The target is an acylphosphatase, a small enzyme that hydrolyzes acyl phosphates, from an unclassified member of Candidatus Omnitrophota. The sequence used here may be a single domain of the protein.

Target sequence: MRCLHIYFSGRVQGVGFRYTSRYLASKYNLSGWVKNLPDGRVELLIQGEEKVIEDFLRDLNEEFKGYIMDTQIENVSIDKSLNGFYIKF

The binder is a nanobody of 123 residues. Both chains are numbered sequentially, with no antibody numbering scheme.

Starting design: QVQLVESGGGLVQAGGSLRLSCAASGRTSRIYYTAWFRQAPGKEREFVAAVSSDGDTYYADSVKGRFTISRDNAKNTVFLQMNSLKPEDTAVYYCAAKKLILRSSTPSNYEYWGQGTQVTVSS

In silico complex, binder last:
């Protein structure tokens, strides 16, 4: 069980990134949230089994190959209160 | 469990070329990105270039068009061809590797590091 906090840079807003993130997180039964930031980045919190998170990130990266220019990734504490995955405003 | 060893550093005149190598050994099958970072005296490590196991490459703006990263999967070796070298390219160059498939120019996202090789570009 892991929780990753990820910032995505590039052409990541206005391209369906948040909707795709929610779809994939639901497909893999992962919890967390995704949010557009005022500076043009997308912020993602994703929680679940490490291998399942890796599969989620693989699919997300493949969908937006060429749009994601950089990321910043942090391991953070597990949040047991997370239930499902949602778009956060 | 992964060891990275850099080679190919040295002294070169401005406008010259060098080719750095990074040989990986150990449990390398999970490594997705291998990257070069560099650190000049008194500065933070900065991203130079990266290549993925399936051939995705990306570069810092400061080296685009001058440096080329490539890989030889058969030898678990990644190369940095550095052309049109400038004095500001002078630094210790580090090879780094990570498992996660996301592009990252952030040093803390890389799990494995070599010991570095010095590149000095004289005017």
């Amino acid at each position: 069980m892991r929780c990753l906090h990820i910032y995505f840079s590039g052409r990541v807003q206005g391209v369906g990134f948040r909707y795709t993130s929610r779809y994939l997180a639901s497909k893999y039964n992962l919890s967390g949230w995704v949010k557009n930031l005022p500076d043009g980045r997308v912020e993602l919190l994703i929680q679940g089994e490490e291998k399942v998170i890796e599969d989620f990130l693989r699919d997300l990266n493949e969908e937006f190959k060429g749009y994601i220019m950089d990321t910043q990734i942090e391991n953070v504490s597990i949040d047991k209160s997370l239930n499902g995955f949602y778009i956060k405003f | 469990q992964v060891q990275l060893v850099e080679s190919g550093g040295g002294l070169v005149q401005a406008g010259g070329s060098l080719r750095l190598s990074c040989a990986a050994s150990g449990r390398t099958s999970r490594i997705y990105y291998t990257a070069w970072f560099r650190q000049a005296p008194g500065k933070e490590r900065e991203f130079v270039a990266a290549v993925s196991s399936d051939g995705d490459t990306y570069y810092a703006d400061s080296v685009k068009g001058r440096f080329t990263i490539s890989r030889d999967n058969a030898k678990n070796t990644v190369f940095l061809q550095m052309n049109s070298l400038k004095p500001e390219d002078t630094a210790v160059y580090y090879c780094a590797a990570k498992k996660l498939i996301l592009r990252s120019s952030t040093p803390s996202n890389y799990e494995y590091w070599g010991q570095g090789t010095q590149v000095t570009v004289s005017s």

The site lies where a helix meets the edge of a sheet. The target's helix supplies Glu54, Leu57, Arg58, Asn61 and Glu62, a loop adds Lys65 and Ile68, and the strands contribute Leu4, Ile6, Phe8 and the stretch from Met69 to Ile73. The nanobody reaches it mostly through CDR3, with salt bridges from Arg30 in CDR1 to the target's Glu54 and from Asp54 in CDR2 to Lys65.

Every structure and outcome here is computed, and nothing has been measured. Each trial makes one or more swaps in the baseline, meaning the best design so far, and is compared with it.

The binder's Leu102, in CDR3, nestles among the target's Ile6, Phe8, Leu57, Asn61, Thr71 and Ile73. If you tried L102F, what would you anticipate for binding?

Prediction: A steep decline. The variant has no dependable binding pose. Phenylalanine is hydrophobic too, but its rigid ring may be too bulky for this pocket between helix and sheet.

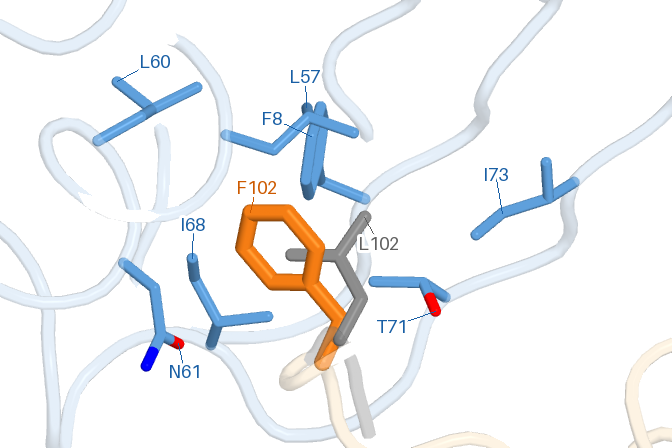
L102F near the target's Phe8, Leu57, Thr71 and Ile73, with the old side chain in gray, the new one in orange and target residues in blue. Dashes in these pictures mark polar contacts in a single prediction; the text counts only contacts that most of the models share.

Suppose L102I were introduced instead, putting a side chain of leucine's size in that same pocket. What would happen to binding?

Prediction: It would probably weaken sharply. Again, no reliable complex emerges. Isoleucine branches right beside the backbone and leucine one carbon farther out, so shape seems to matter as well as volume.

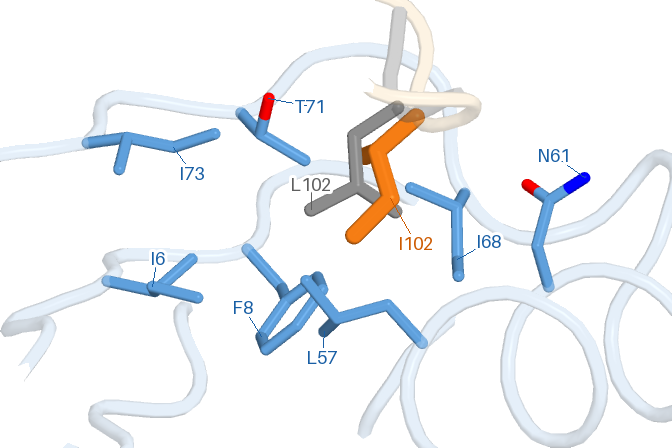
L102I among the target's Ile6, Phe8, Leu57 and Ile73.

In CDR3, the binder's Leu100 rests on the target's Leu57 and Ile73. The backbone of Arg103 hydrogen-bonds to the target's Thr71, and Ser104 bonds to that residue's backbone. Does L100G+R103L+S104R affect binding?

Prediction: It seems to, and binding weakens greatly. The pose becomes uncertain. Glycine removes a hydrophobic side chain and arginine replaces a small hydrogen-bonding one, but no single swap can be blamed.

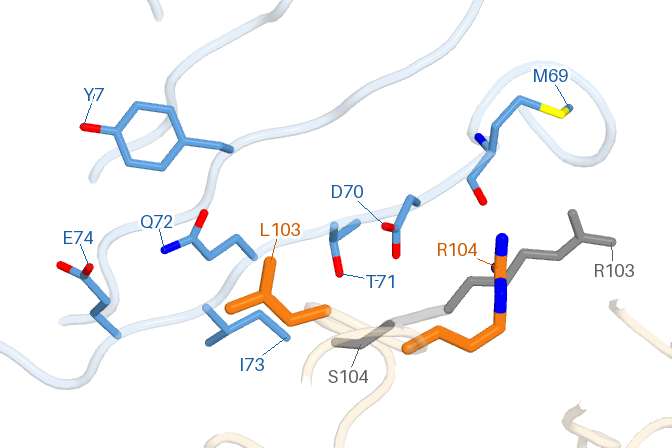
R103L and S104R, overlaid on the baseline's pose, beside the target's Asp70, Thr71 and Gln72.

Back at the binder's Leu102, with its neighbors on both helix and sheet, would L102A make the binder better?

Prediction: Probably not; it looks far worse. The model cannot place the binder with confidence. Alanine's lone methyl would likely leave most of the pocket empty.

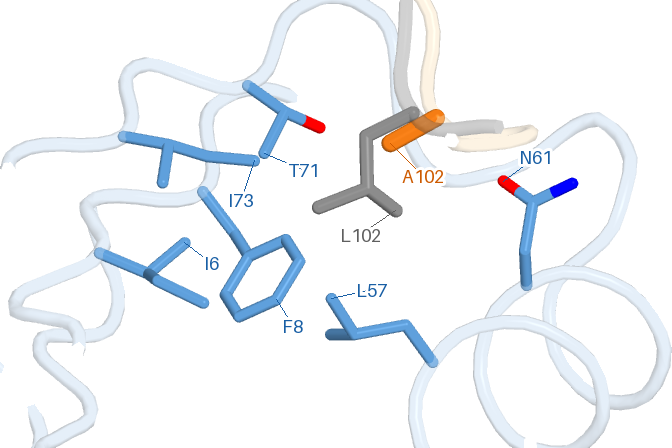
L102A with the target's Ile6, Phe8, Leu57 and Ile73.

The binder's Leu100 and Leu102 both touch the target's Leu57 and Ile73, while Ser104 bonds to the Thr71 backbone. Would L100R+L102I+S104G bind better or worse than the baseline?

Prediction: Much worse, with no convincing pose. L102I is already damaging alone, so this says little about the charge added at 100 or the hydroxyl removed at 104.

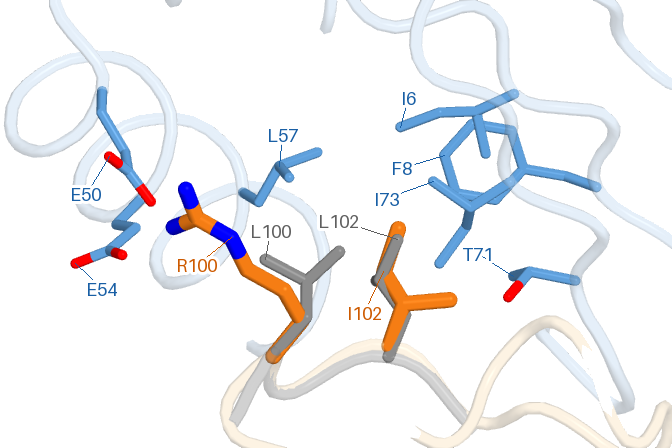
L102I and L100R, overlaid on the baseline's pose, near the target's Glu54, Leu57 and Ile73.

Along the target's edge strand, the binder's Ser104 bonds to Thr71, Ser105 bonds to Asp70, and Thr106 grazes Thr71 and Gln72. Would S104G+S105T+T106P be a gain or a loss?

Prediction: A heavy loss. No trustworthy pose remains. A flexible glycine and a rigid proline so close together could reshape this stretch of CDR3, though their effects cannot be separated.

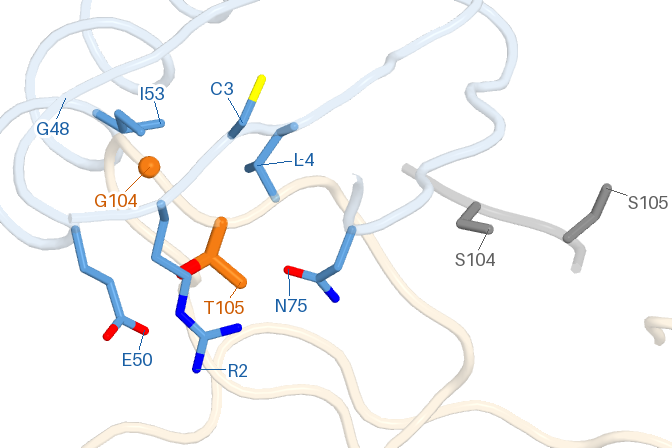
S104G and S105T, overlaid on the baseline's pose, with the target's Leu4, Glu50 and Ile53.

The binder's Arg103 holds the target's Thr71 through backbone hydrogen bonds, including one to the target's own backbone. What would you expect from R103I?

Prediction: A large improvement, and this becomes the baseline. The bonds to Thr71 persist, and the binder's Asp56 in CDR2 gains a salt bridge to the target's Lys65. Isoleucine favors an extended backbone, so it may steady CDR3 against the strand while replacing an arginine whose charge has no steady partner.

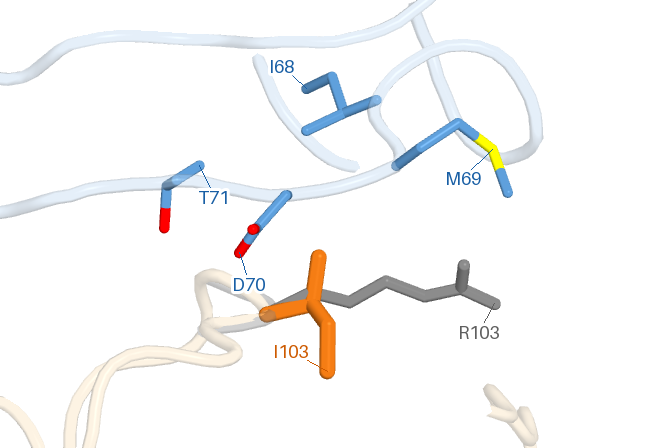
R103I beside the target's Ile68, Met69, Asp70 and Thr71.

Tyr32, in the binder's CDR1, makes no consistent contact with the target. Suppose Y32R were added. What would happen to binding?

Prediction: It would likely improve, and the swap is carried forward. The binder's Ile103 now leans on the target's Ile68. Yet Arg32 sits near the target's positive Arg58, and the binder's Asp54 near the negative Glu62. Those pairings should repel, so the contacts do not readily explain the gain.

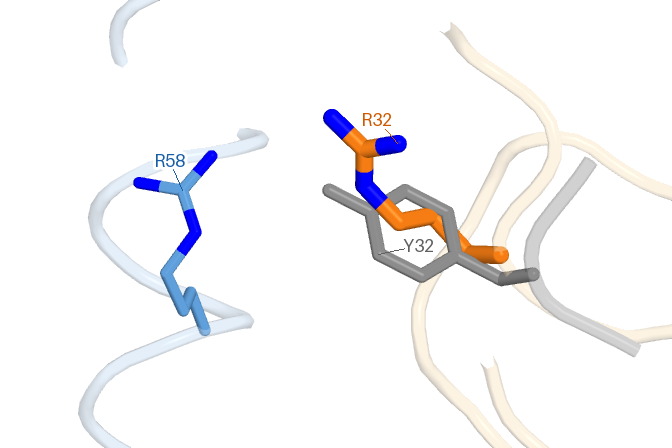
Y32R and the target's Arg58.

The binder's Ser105 hydrogen-bonds to the target's Asp70 with both backbone and side chain. Does S105T change how well it binds?

Prediction: It doesn't appear to, and the baseline stays. Threonine keeps the hydroxyl and the bonds, and adds some packing against Asp70. The binder's Arg32 also loses its proximity to the target's Arg58, but these changes bring no clear benefit.

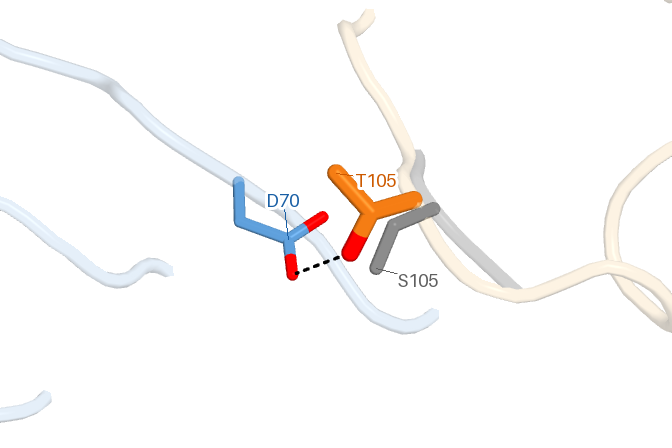
S105T next to the target's Asp70.

In the baseline, now carrying Y32R+R103I, Leu102 touches the target's Ile6, Phe8, Leu57, Thr71 and Ile73. Would L102F make this binder better?

Prediction: Probably not; it looks much worse. This time there is a pose to inspect. The ring reaches Asn61 and Ile68 but gives up Ile6 and Ile73, and the binder's Asp56 stops packing against the target's Lys65. Phenylalanine appears to sit differently in the pocket, sacrificing part of its hydrophobic lining.

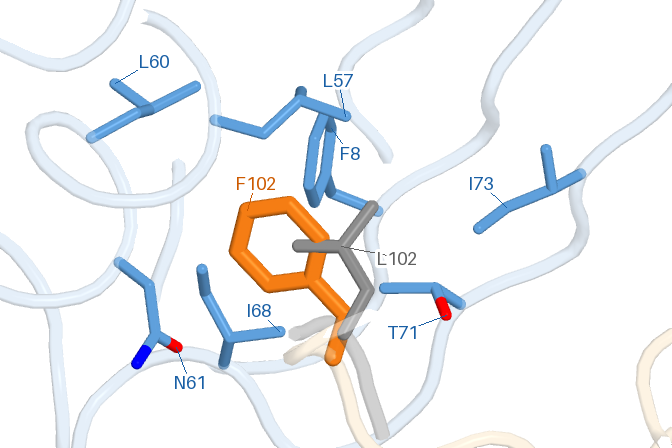
L102F among the target's Phe8, Leu57, Asn61, Ile68 and Thr71.

The binder's Tyr58, in CDR2, brushes the target's Ile68 and Met69. Leu100 and Asn109 in CDR3 both lie against the target's Ile73, and Asn109 also bonds to its backbone. Would Y58L+L100G+N109Y bind better or worse than the baseline?

Prediction: Far worse, and the binder finds no settled position. Disturbing both residues that flank Ile73 is a plausible cause, but none of these swaps is tested alone.

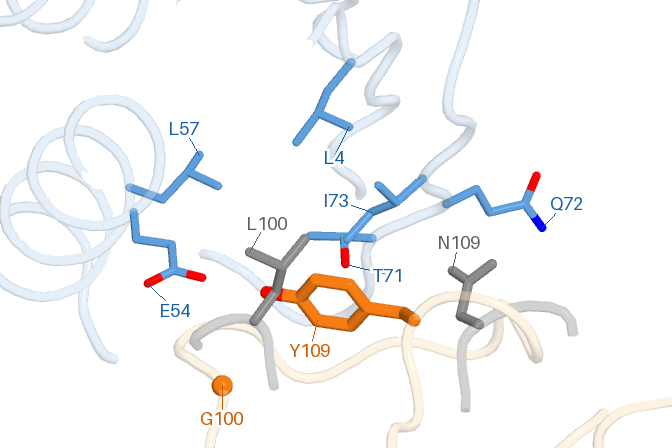
N109Y and L100G near the target's Leu57, Gln72 and Ile73.

The binder's Asp56 lies against the target's Lys65 and forms a salt bridge with it. Would D56Q be a gain or a loss?

Prediction: A loss. Glutamine only skims Lys65. It is polar but neutral, so the missing charge attraction is the likely reason.

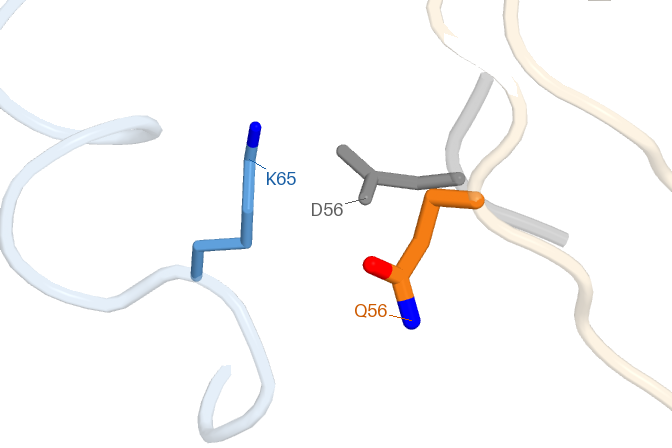
D56Q and the target's Lys65.

Leu102 in this baseline still spans the target's pocket, from Ile6 and Phe8 to Leu57, Thr71 and Ile73. If you tried L102I here, what would you anticipate?

Prediction: A large decline. Isoleucine touches Phe8, Asn61 and Thr71 but loses Ile6, Leu57 and Ile73. Its early branch apparently keeps it from reaching as far as leucine. The like-charge pairing of the binder's Arg32 with the target's Arg58 disappears too, without rescuing the variant.

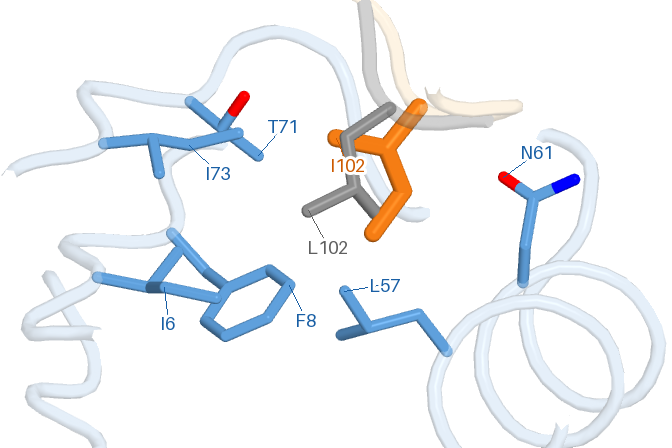
L102I with the target's Ile6, Phe8, Leu57, Asn61, Thr71 and Ile73.

The binder's Leu102 fills the pocket, Ser105 bonds to the target's Asp70, and Asn109 holds the target's Ile73. Suppose L102F+S105T+N109D were introduced. What would happen?

Prediction: Binding would probably weaken severely, and no credible pose is found. L102F alone is harmful enough to account for this, and S105T alone is neutral, leaving the effect of N109D unknown.

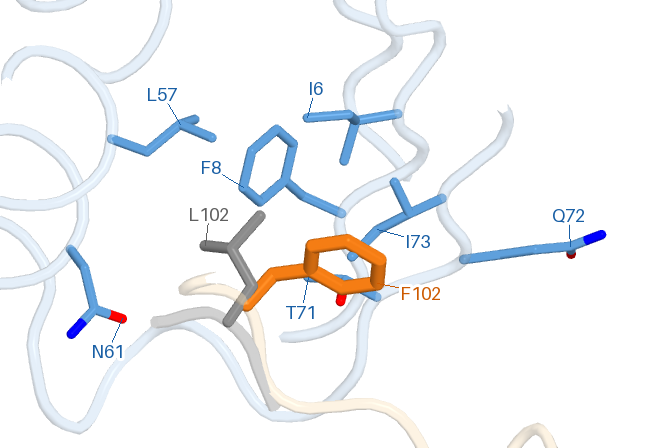
L102F, overlaid on the baseline's pose, near the target's Ile6, Phe8, Leu57 and Ile73.

Next to Ser105 and its bonds to the target's Asp70, the binder's Thr106 makes only glancing contact with Thr71 and Gln72. Ser108, also in CDR3, has no lasting partner. Does S105T+T106F+S108E affect binding?

Prediction: It seems to, and binding improves, so all three swaps join the baseline. Thr105 keeps its bonds and packs against Asp70, Phe106 lies across Asp70, Thr71 and Gln72, and Glu108 just reaches Gln72. The binder's Arg32 is no longer close to the target's Arg58. The ring's broad coverage is an appealing explanation, but this trial cannot assign the credit.

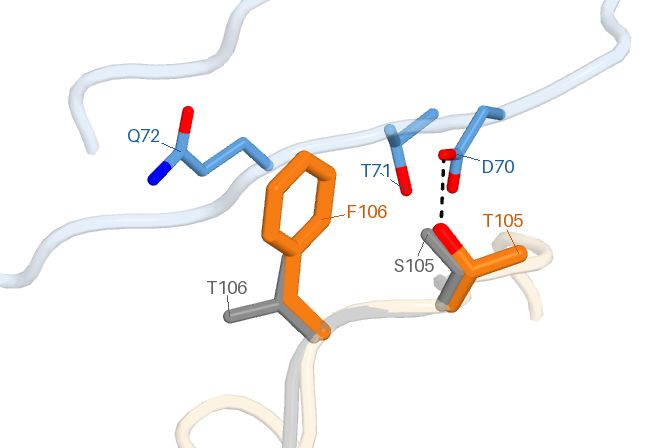
S105T and T106F along the target's Asp70, Thr71 and Gln72.

The binder's Thr105 now packs against the target's Asp70 and bonds to it through backbone and side chain. Would T105N make the binder better?

Prediction: Probably not; it looks far worse. Asparagine retains the packing and the backbone bond but loses the side-chain bond. Serine and threonine both place a hydroxyl close to the backbone, and the longer amide presumably cannot match that geometry.

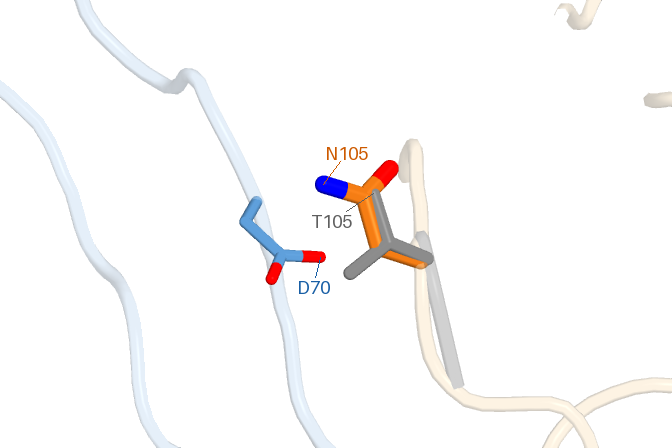
T105N beside the target's Asp70.

The binder's Ile103 rests on the target's Ile68 while its backbone pairs with Thr71. Would I103E bind better or worse than the baseline?

Prediction: Much worse, with no well-defined complex. Glutamate would bring a negative charge near hydrophobic Ile68 and acidic Asp70, and it is less inclined than isoleucine to hold a strand shape.

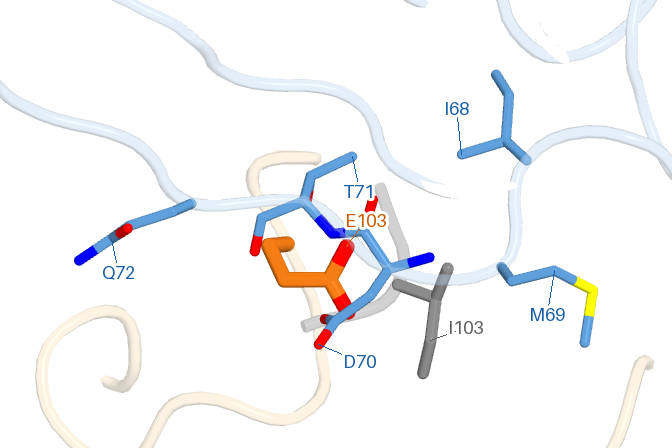
I103E, overlaid on the baseline's pose, near the target's Ile68, Asp70 and Thr71.

The binder's Phe106 covers the target's Asp70, Thr71 and Gln72. Would F106L be a gain or a loss?

Prediction: A loss. Leucine holds on to Gln72 alone. A broad, flat ring seems to cover this strand better than a smaller branched chain, which supports a role for Phe106 in the earlier gain.

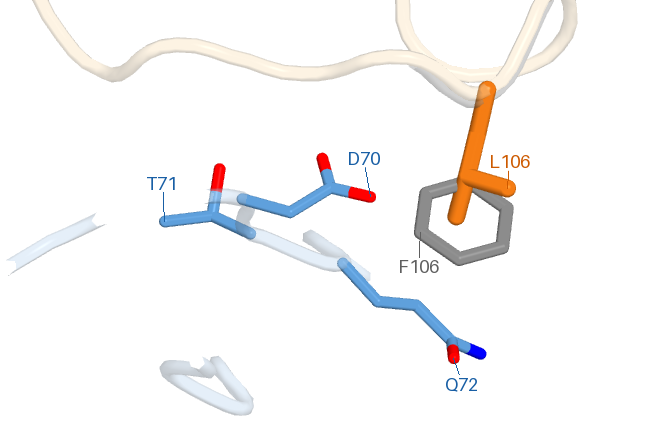
F106L against the target's Asp70, Thr71 and Gln72.

The binder's Asp56 pairs with the target's Lys65, Ile103 touches Ile68 and bonds to Thr71, and Asn109 holds Ile73. What would you expect from D56Q+I103L+N109Q?

Prediction: A steep decline. Gln56 loses the salt bridge, and Leu103 keeps the Thr71 bonds but leaves Ile68. Gln109 preserves its hold on Ile73 and adds Gln72. Elsewhere, the binder's Ile101 loses a backbone bond to the target's Asn61, and Asp54 is no longer near Glu62. D56Q is costly by itself, and the other swaps' shares are unresolved.

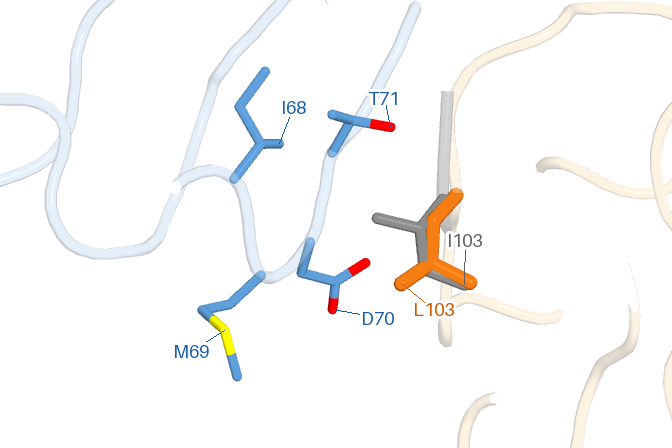
I103L beside the target's Ile68, Met69, Asp70 and Thr71.

The best design overall is the starting nanobody with Y32R+R103I+S105T+T106F+S108E. It is predicted to bind far better than the start, with a confidently modelled interface.

Final design: QVQLVESGGGLVQAGGSLRLSCAASGRTSRIRYTAWFRQAPGKEREFVAAVSSDGDTYYADSVKGRFTISRDNAKNTVFLQMNSLKPEDTAVYYCAAKKLILISTFPENYEYWGQGTQVTVSS

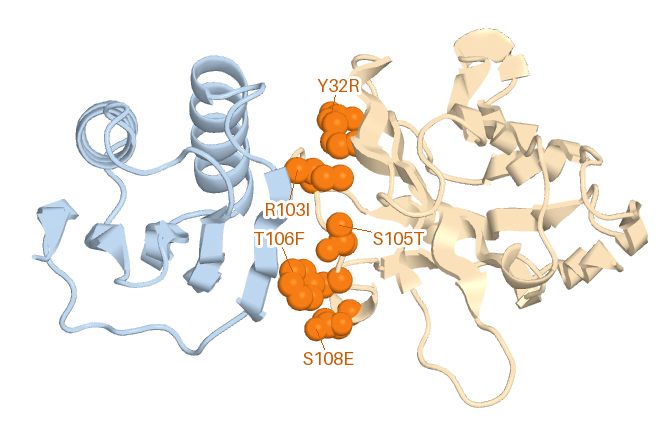
The whole final complex, with the target in pale blue, the binder in pale orange and side chains that differ from the start as orange spheres.

What does this target want from a binder? The predictions favor leucine at binder position 102, seated among the target's Ile6, Phe8, Leu57 and Ile73. Larger, smaller and differently branched replacements all fare badly. Beside it, Leu100 and Ile101 cover nearby helix and strand surface, though neither is tested alone.

Along the target's edge strand, the predictions favor isoleucine at 103, with its backbone paired to Thr71, a short hydroxyl side chain at 105 for Asp70, and phenylalanine over leucine at 106. Ser104 and Asn109 add bonds to the target's backbone, and every combination that alters them does poorly, although the blame is shared.

At the rim, the predictions favor an acidic residue at 56 facing the target's Lys65. The salt bridges from the binder's Arg30 and Asp54 are present but untested, Arg32 helps for unclear reasons, and the value of Glu108 is unknown. The changes they most clearly warn against are reshaping the side chain at 102, putting a negative charge at 103, trading the hydroxyl at 105 for an amide, and neutralizing 56.